A glutamate on a strand of the RNA-binding protein KhpA offers its charged side chain to the serines of a nanobody. Around it, the site takes in hydrophobic strand residues, a neighboring helical surface and the end of the target chain.

Target sequence: MKELITLIIKSLVDHTDQIEIKEISGEKTLMYEVKVATEDVGKIIGKHGRTINAIRTLLRSSMSKDNKKVILEVLQ

Starting nanobody: QVQLVETGGGLVQAGGSLRLSCAASGNFDDLFYMGWFRQAPGKQRELVAAISISGRTKYADSVKGRFTISRDNTKGSVYLQMNSLKPEDTAVYYCAAGQYSLLPGYYDYWGRGTQVTVSS

Backbone model:
Amino acid sequence: MKELITLIIKSLVDHTDQIEIKEISGEKTLMYEVKVATEDVGKIIGKHGRTINAIRTLLRSSMSKDNKKVILEVLQ
Amino acid sequence: QVQLVETGGGLVQAGGSLRLSCAASGNFDDLFYMGWFRQAPGKQRELVAAISISGRTKYADSVKGRFTISRDNTKGSVYLQMNSLKPEDTAVYYCAAGQYSLLPGYYDYWGRGTQVTVSS
């Protein structure tokens, strides 16, 4: 999943060299912390949150097979 | 779909303390970011403190060391402990929540506000 998220984020941002993604795995949770250039934050969120909600929906659907709650947080 | 209700405001003398509470109702599973804003008369609303679902915090410089934000994710609640209060802290304090960022401008749900008055 980290590789998939990385690929998606790379396709959305201008400053690919500033992408940082941290995966924090627990027993019941999987957290992704995403850091990008400040000017790219809006591109990940999208209008009315459409882009980030789509990413979160994909991750939640994947995690229903792994019995883990998925959290995606964009850092600034 | 989500409602935010603030409690804990009031009148206090300078140097005193107040604790603000905010409870979310409805489906709060996606309130990844919660925070407190304040607005004094004639001034723009400003971020006071924010906290992410993972516990990362952000404070305005004017309140660092005096205010502490915390949250209870199981209750959908956020709290603001305000110590060493000053007359310049007088404002209406608003609970806010959002899904996308700790930054101002990304909060879509707002409470009605609670008055905090600090007398000298």

All structures and outcomes here are computed predictions, untested by experiment. Numbering is sequential along each chain, not an antibody scheme, and residues belong to the binder unless marked as the target's.

Initially, CDR1 meets target R56, R60, E73 and V74. CDR2 lies against the strands, where S52 and S54 hydrogen-bond to that glutamate, target E73. CDR3 reaches the helices and the terminal target Q76. Each variant is made from, and compared with, the best design so far; its replacements are kept only if it improves on that design.

## Variant 1

F32->D and Y100->F are expected to leave affinity about the same. Originally, F32 rests against target R56, while Y100 covers target I45, G49 and I52 and hydrogen-bonds to target N53. Phenylalanine keeps the ring without its hydroxyl, and aspartate might suit the arginine, but the variant's pose is too uncertain to tell.

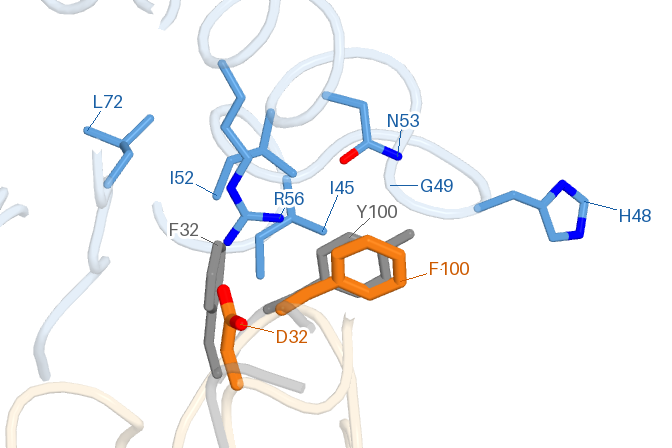
Y100->F and F32->D near target I45, N53 and R56, with old side chains gray, new ones orange and target residues blue. Throughout, dashed lines are the polar contacts of just the one model drawn; the discussion ignores those that don't recur across predictions.

## Variant 2

With F32->L and S101->G, predicted stability is essentially unchanged. Position 32 trades packing against target R56 for target I71, a natural partner for leucine. Glycine gives up the serine's hydrogen bond to target Q76. These changes may be minor, or may offset each other.

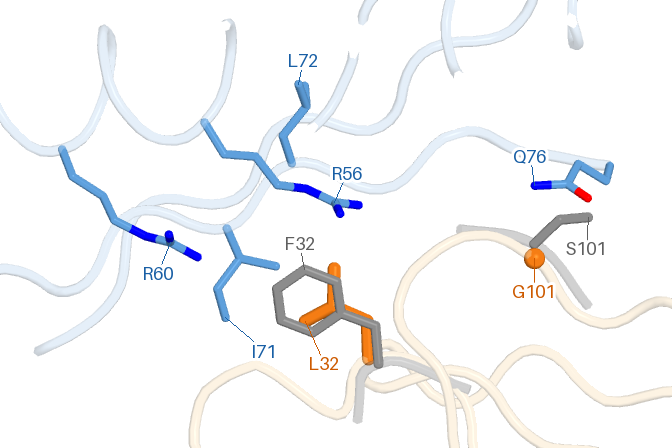
F32->L and S101->G with target R56, I71 and Q76.

## Variant 3

F32->Y, S52->D and S101->R are predicted to destabilize the complex. The old residues contact target R56, E73 and Q76, respectively; the new ones cannot be placed reliably. One plausible cause is that aspartate puts a negative charge beside target E73, where serine supplied a hydrogen bond.

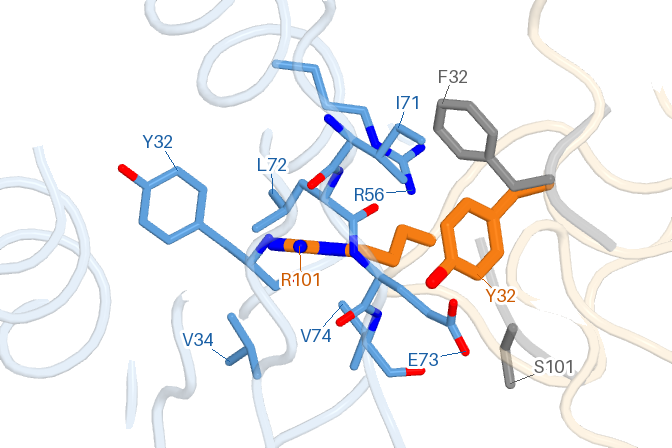
S101->R and F32->Y, laid onto the earlier pose, with target R56, I71 and V74.

## Variant 4

D30->H and R56->K are expected to enhance affinity. In CDR1, D30 loses its salt bridge to target R60, and histidine finds no lasting partner. In CDR2, lysine preserves the salt bridge to target E33 and the packing against target L75. Elsewhere, S54 gains a backbone hydrogen bond to target E73 and L103 meets target T38. The benefit may come from a subtle repositioning, since the replaced residues' own contacts do not explain it. Both replacements are carried forward.

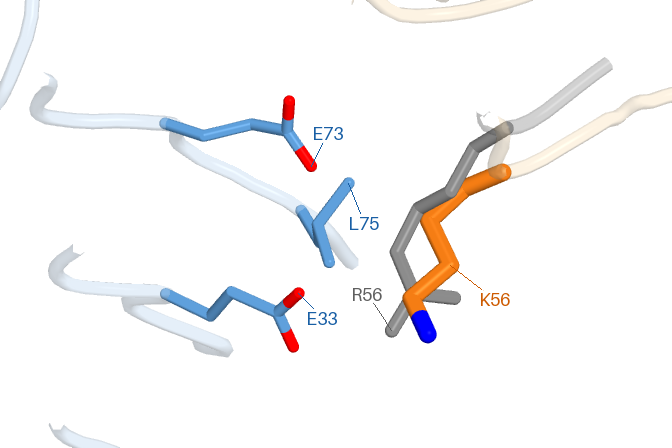
Binder R56->K beside target E33, E73 and L75.

## Variant 5

F32->N, Y100->P and S101->N are expected to reduce affinity greatly. S101 only grazes the target at this stage, but the rings of F32 and Y100 cover target R56 and the patch around target I45. No dependable pose emerges. Losing the rings could be costly, and proline may also distort CDR3.

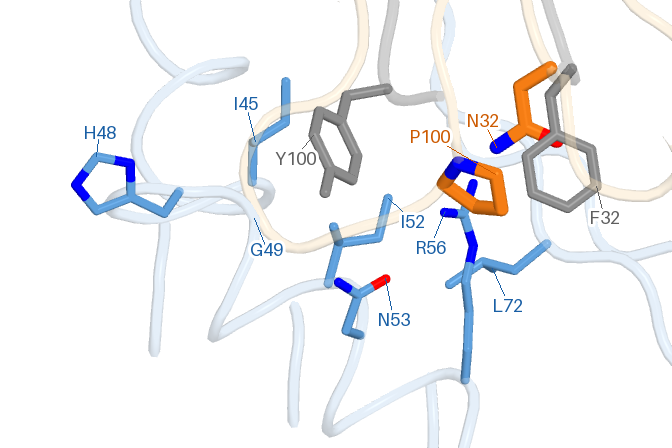
Y100->P and F32->N, laid onto the earlier pose, with target I45, N53 and R56.

## Variant 6

F32->Q, K56->R and L102->F are predicted to stabilize the complex greatly. Where F32 simply leaned on target R56, glutamine hydrogen-bonds to that residue and to the backbone of target L72; its amide can both accept and donate. L102 scarcely reached target L75, whereas the larger phenylalanine lies against target L75 and Q76. The restored arginine keeps the lysine's partners.

K58 and S101 also gain hydrogen bonds to the backbone of target L75 and Q76, respectively, while L103 leaves target T38 and Q76. The contacts suggest roles for positions 32 and 102, although no replacement is tested alone. All three join H30 in the best design so far.

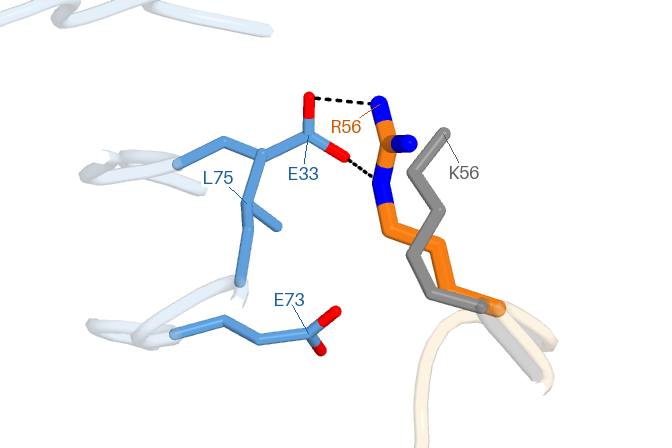
Binder K56->R beside target E33, E73 and L75.

## Variant 7

For L31->I, Q99->L and L103->R, the prediction is a sharp reduction in affinity. L31 has no steady target partner, Q99 bonds through its backbone to target R56, and L103 now touches target V41. The new arrangement is unresolved, but charged arginine seems a poor match for that valine.

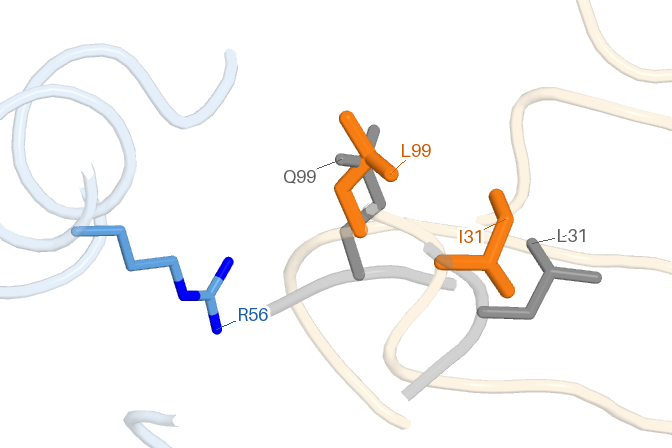
Q99->L and L31->I with target R56.

## Variant 8

L31->I and Q99->Y are predicted to destabilize the complex severely. The pose is again uncertain, even with L103 intact. Direct contacts explain little, because tyrosine could in principle make the same backbone bond to target R56. Either original side chain may help to shape its loop.

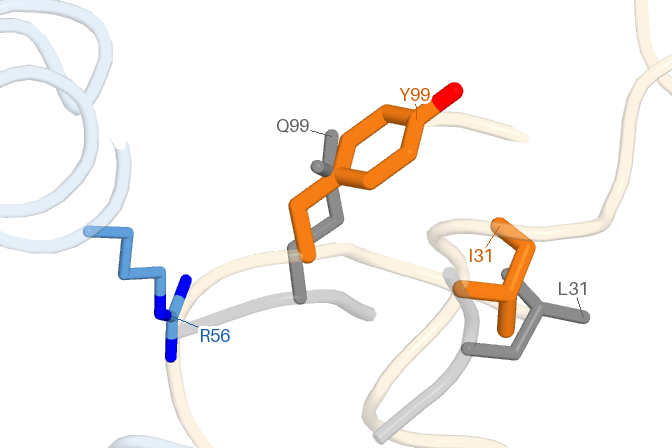
Q99->Y and L31->I with target R56.

## Variant 9

R56->Y, Q99->S and Y100->S are expected to reduce affinity substantially. Tyrosine lacks the charge that pairs binder R56 with target E33, and serine is too small to cover target I45 and I52 as Y100 does. With Q99 also changed and no reliable structure, the causes cannot be separated.

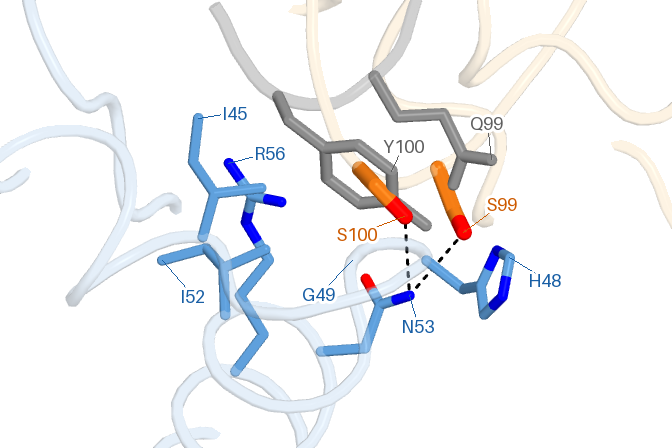
Y100->S and Q99->S with target I45, I52, N53 and R56.

## Variant 10

Together, S54->N and R56->K greatly destabilize the modelled complex. S54 fits against target M31 and hydrogen-bonds to target E73, a position that may be too tight for asparagine. Lysine maintained the salt bridge to target E33 in variant 4, so suspicion falls on position 54, though no clear pose confirms this.

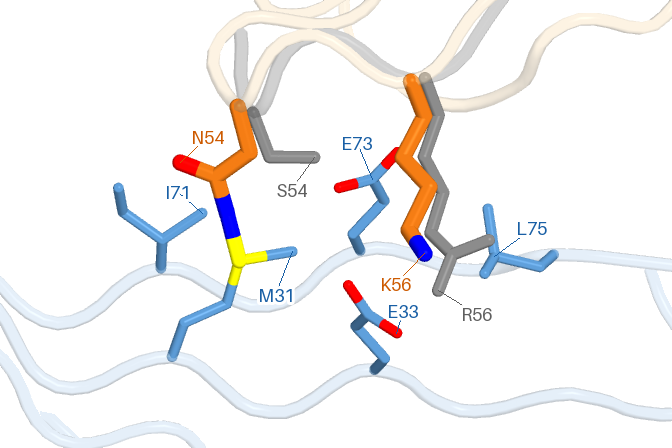
S54->N and binder R56->K with target M31, E33 and E73.

## Variant 11

S52->A, L103->T and Y106->N bring a large reduction in expected affinity. Alanine has no hydroxyl to offer target E73. The smaller, polar threonine and asparagine probably cover target V41 and I45 less well than L103 and Y106, although their placement is uncertain.

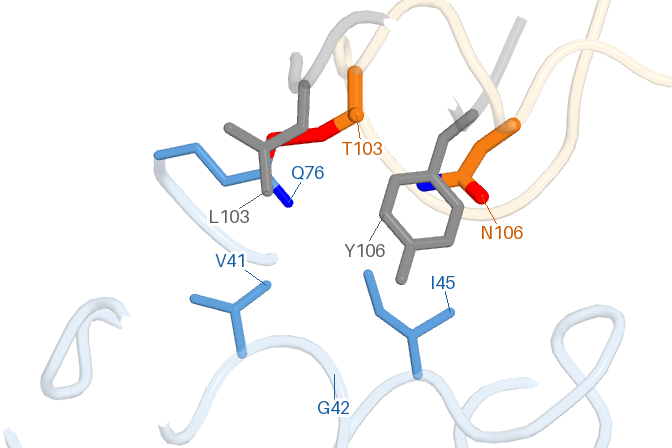
L103->T and Y106->N with target V41, G42 and I45.

## Variant 12

Y33->K, S52->L and R56->Y are predicted to be strongly destabilizing. The original residues make polar links to the target's V74 backbone, E73 and E33, respectively. The variant has no well-defined pose, perhaps because these links along the strands are disturbed together.

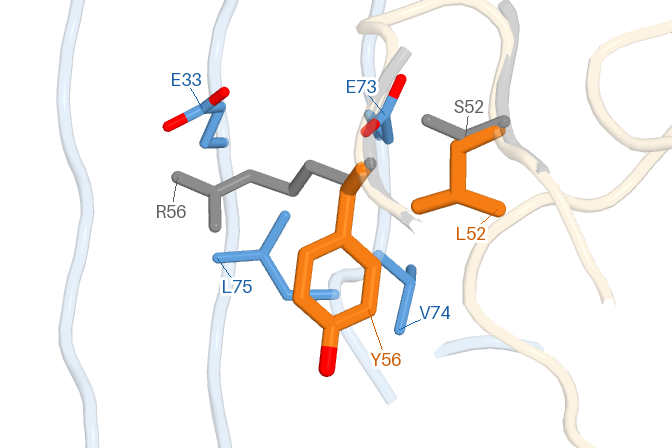
Binder R56->Y and S52->L, laid onto the earlier pose, with target E33, E73 and L75.

## Variant 13

With Y33->L and Y100->L, affinity is expected to fall steeply. The tyrosines hydrogen-bond to the target's V74 backbone and N53, and Y100 also covers the helical patch. The new contacts are unknown, but hydrophobicity alone appears insufficient at one or both positions.

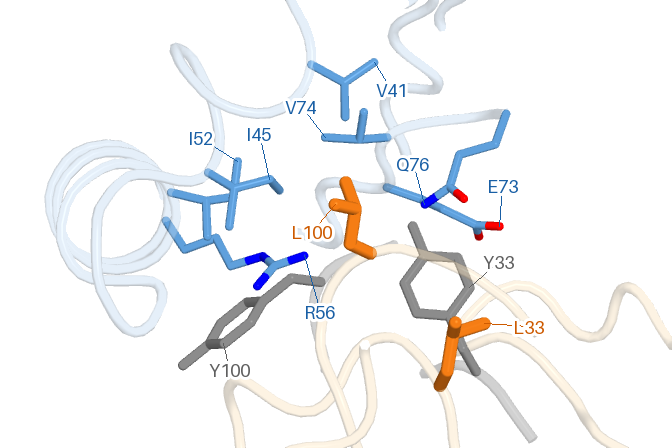
Y100->L and Y33->L with target I45, I52 and V74.

## Variant 14

I53->R, F102->P and Y106->F are predicted to destabilize the complex greatly. The old side chains cover target I71, L75 with Q76, and I45, respectively. No trustworthy pose results, but a charge beside target I71 and a proline in place of the aromatic ring are both plausible liabilities.

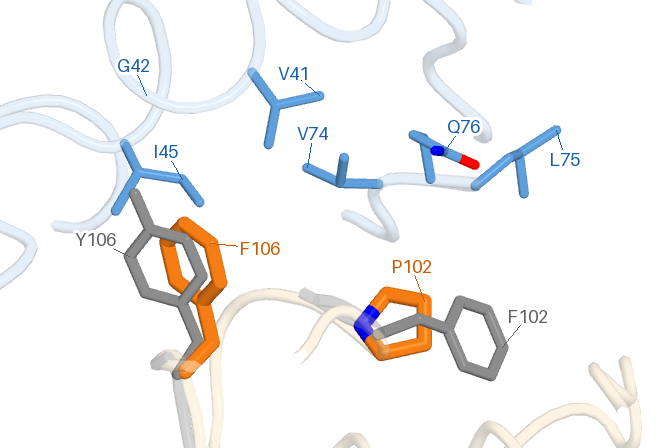
F102->P and Y106->F, laid onto the earlier pose, with target I45, L75 and Q76.

## Variant 15

S101->G and F102->Y sharply reduce predicted affinity. Glycine loses the bond to the target Q76 backbone, and tyrosine keeps contact with target Q76 but not target L75. Also lost are the S54 backbone bond to target E73, the K58 bond to target L75 and L103 packing against target V41. New backbone bonds from D29 to target K69 and Y100 to target Q76 apparently do not compensate. Glycine was tolerated in variant 2, so either the added hydroxyl is unfavorable or S101 matters more in this setting.

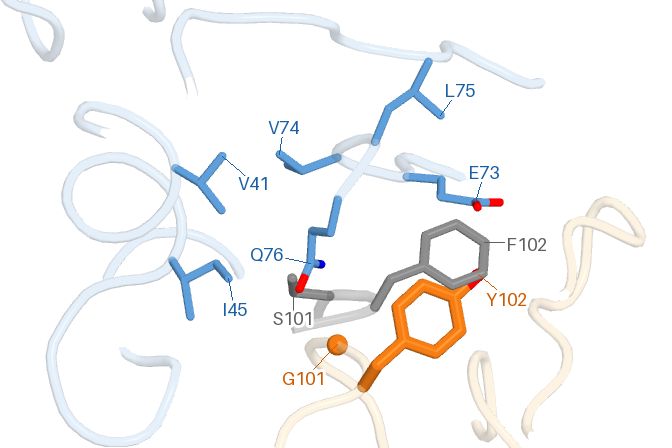
F102->Y and S101->G with target V41, L75 and Q76.

## Variant 16

For K58->W and Y106->M, strong destabilization is predicted. Bulky tryptophan is unlikely to reproduce the flexible lysine's bond to the target L75 backbone, and methionine lacks the flat ring that Y106 brings near target I45. Neither new side chain can be located with confidence.

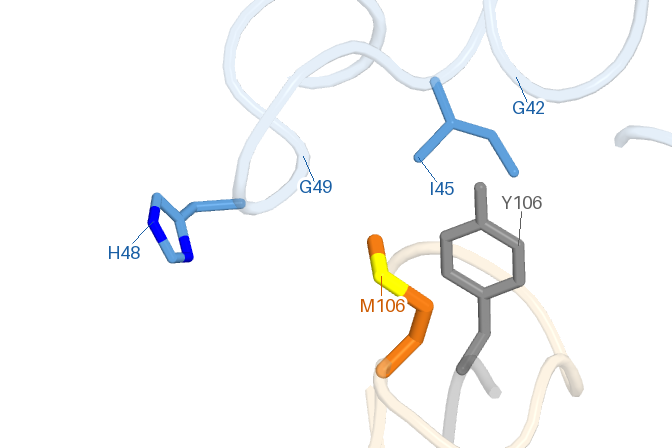
Y106->M with target G42, I45, H48 and G49.

## Variant 17

Y33->W, S52->R and K58->Q are expected to reduce affinity greatly. The original residues hydrogen-bond along target E73 to L75. Arginine might seem a good partner for glutamate, but it may not fit where serine does, and tryptophan adds further bulk. Without a settled pose, crowding remains an inference.

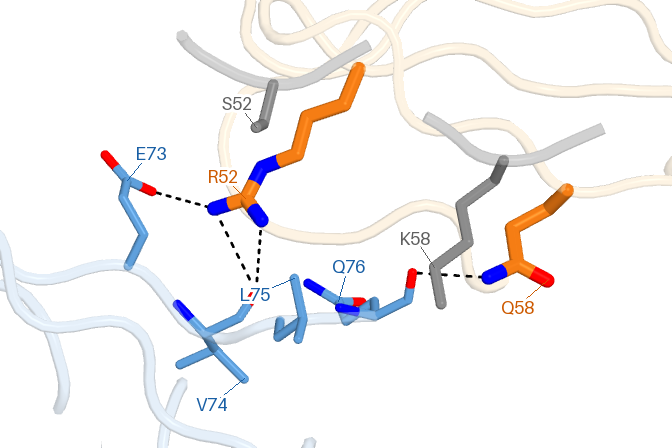
S52->R and K58->Q with target E73, V74 and L75.

## Variant 18

R56->H, F102->Q and Y106->F leave the modelled complex far less stable. Histidine touches target E33 and L75 but forms no salt bridge, and glutamine only brushes target L75 and Q76. K58 and S101 lose their bonds to the target backbone, while F106 still meets target I45. New contacts from I53 to target E73 and L103 to target T38 seem unable to offset the lost charge pair and looser hold on the chain end.

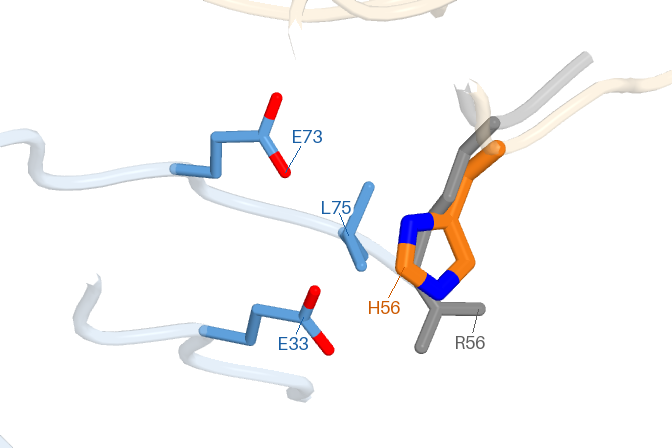
Binder R56->H beside target E33, E73 and L75.

## Variant 19

K58->F, Y100->R and F102->L are expected to reduce affinity severely. Phenylalanine's side chain cannot hydrogen-bond to target L75, arginine brings charge to the patch at target I45 and I52, and leucine at 102 previously made little contact. Any of these could contribute, as the new geometry is undetermined.

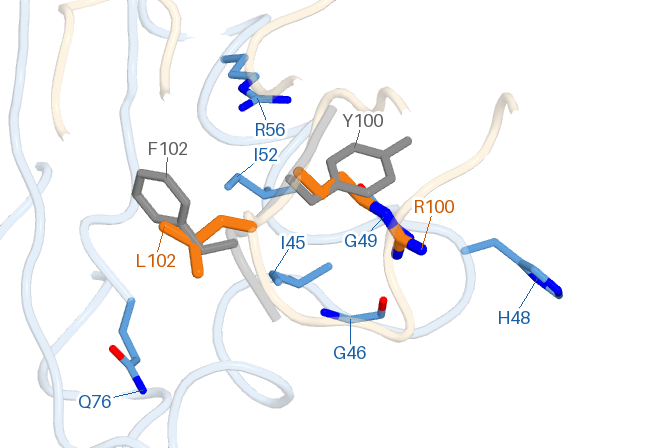
Y100->R and F102->L, laid onto the earlier pose, with target I45, I52 and Q76.

## What the target favors

The best design overall is variant 6, which differs from the start by D30->H, F32->Q and L102->F. Its predicted affinity is far higher, and its interface is modelled with moderate confidence.

Final sequence: QVQLVETGGGLVQAGGSLRLSCAASGNFDHLQYMGWFRQAPGKQRELVAAISISGRTKYADSVKGRFTISRDNTKGSVYLQMNSLKPEDTAVYYCAAGQYSFLPGYYDYWGRGTQVTVSS

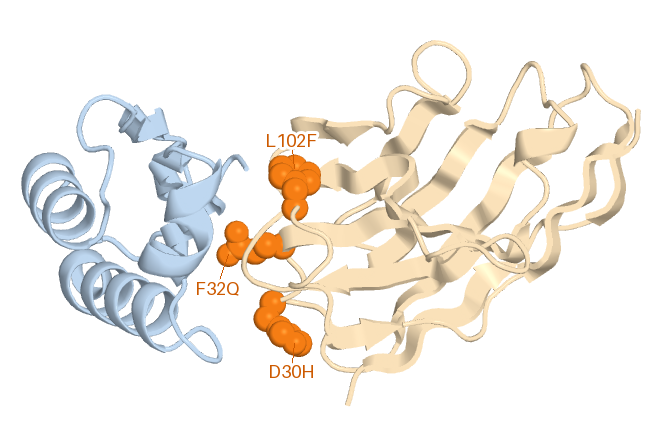
The final complex, with the target pale blue, the binder pale orange and side chains that differ from the start as orange spheres.

Along the strands, the predictions favor small hydrogen-bonding residues at 52 and 54 for target E73, a hydrophobic residue at 53 for target I71, and a positive charge at 56 for target E33. The target backbone from L72 to Q76 is best served by the polar groups of Q32, Y33, K58 and S101, with F102 against the chain end. On the helices, the favored cover is aromatic at 100 and 106 and hydrophobic at 103.

The predictions argue against bulk or charge at 52, loss of the charge at 56, removal of the CDR3 rings, and changing L31 and Q99 together. Because every variant combines replacements, these preferences are better supported as a pattern than at any single position.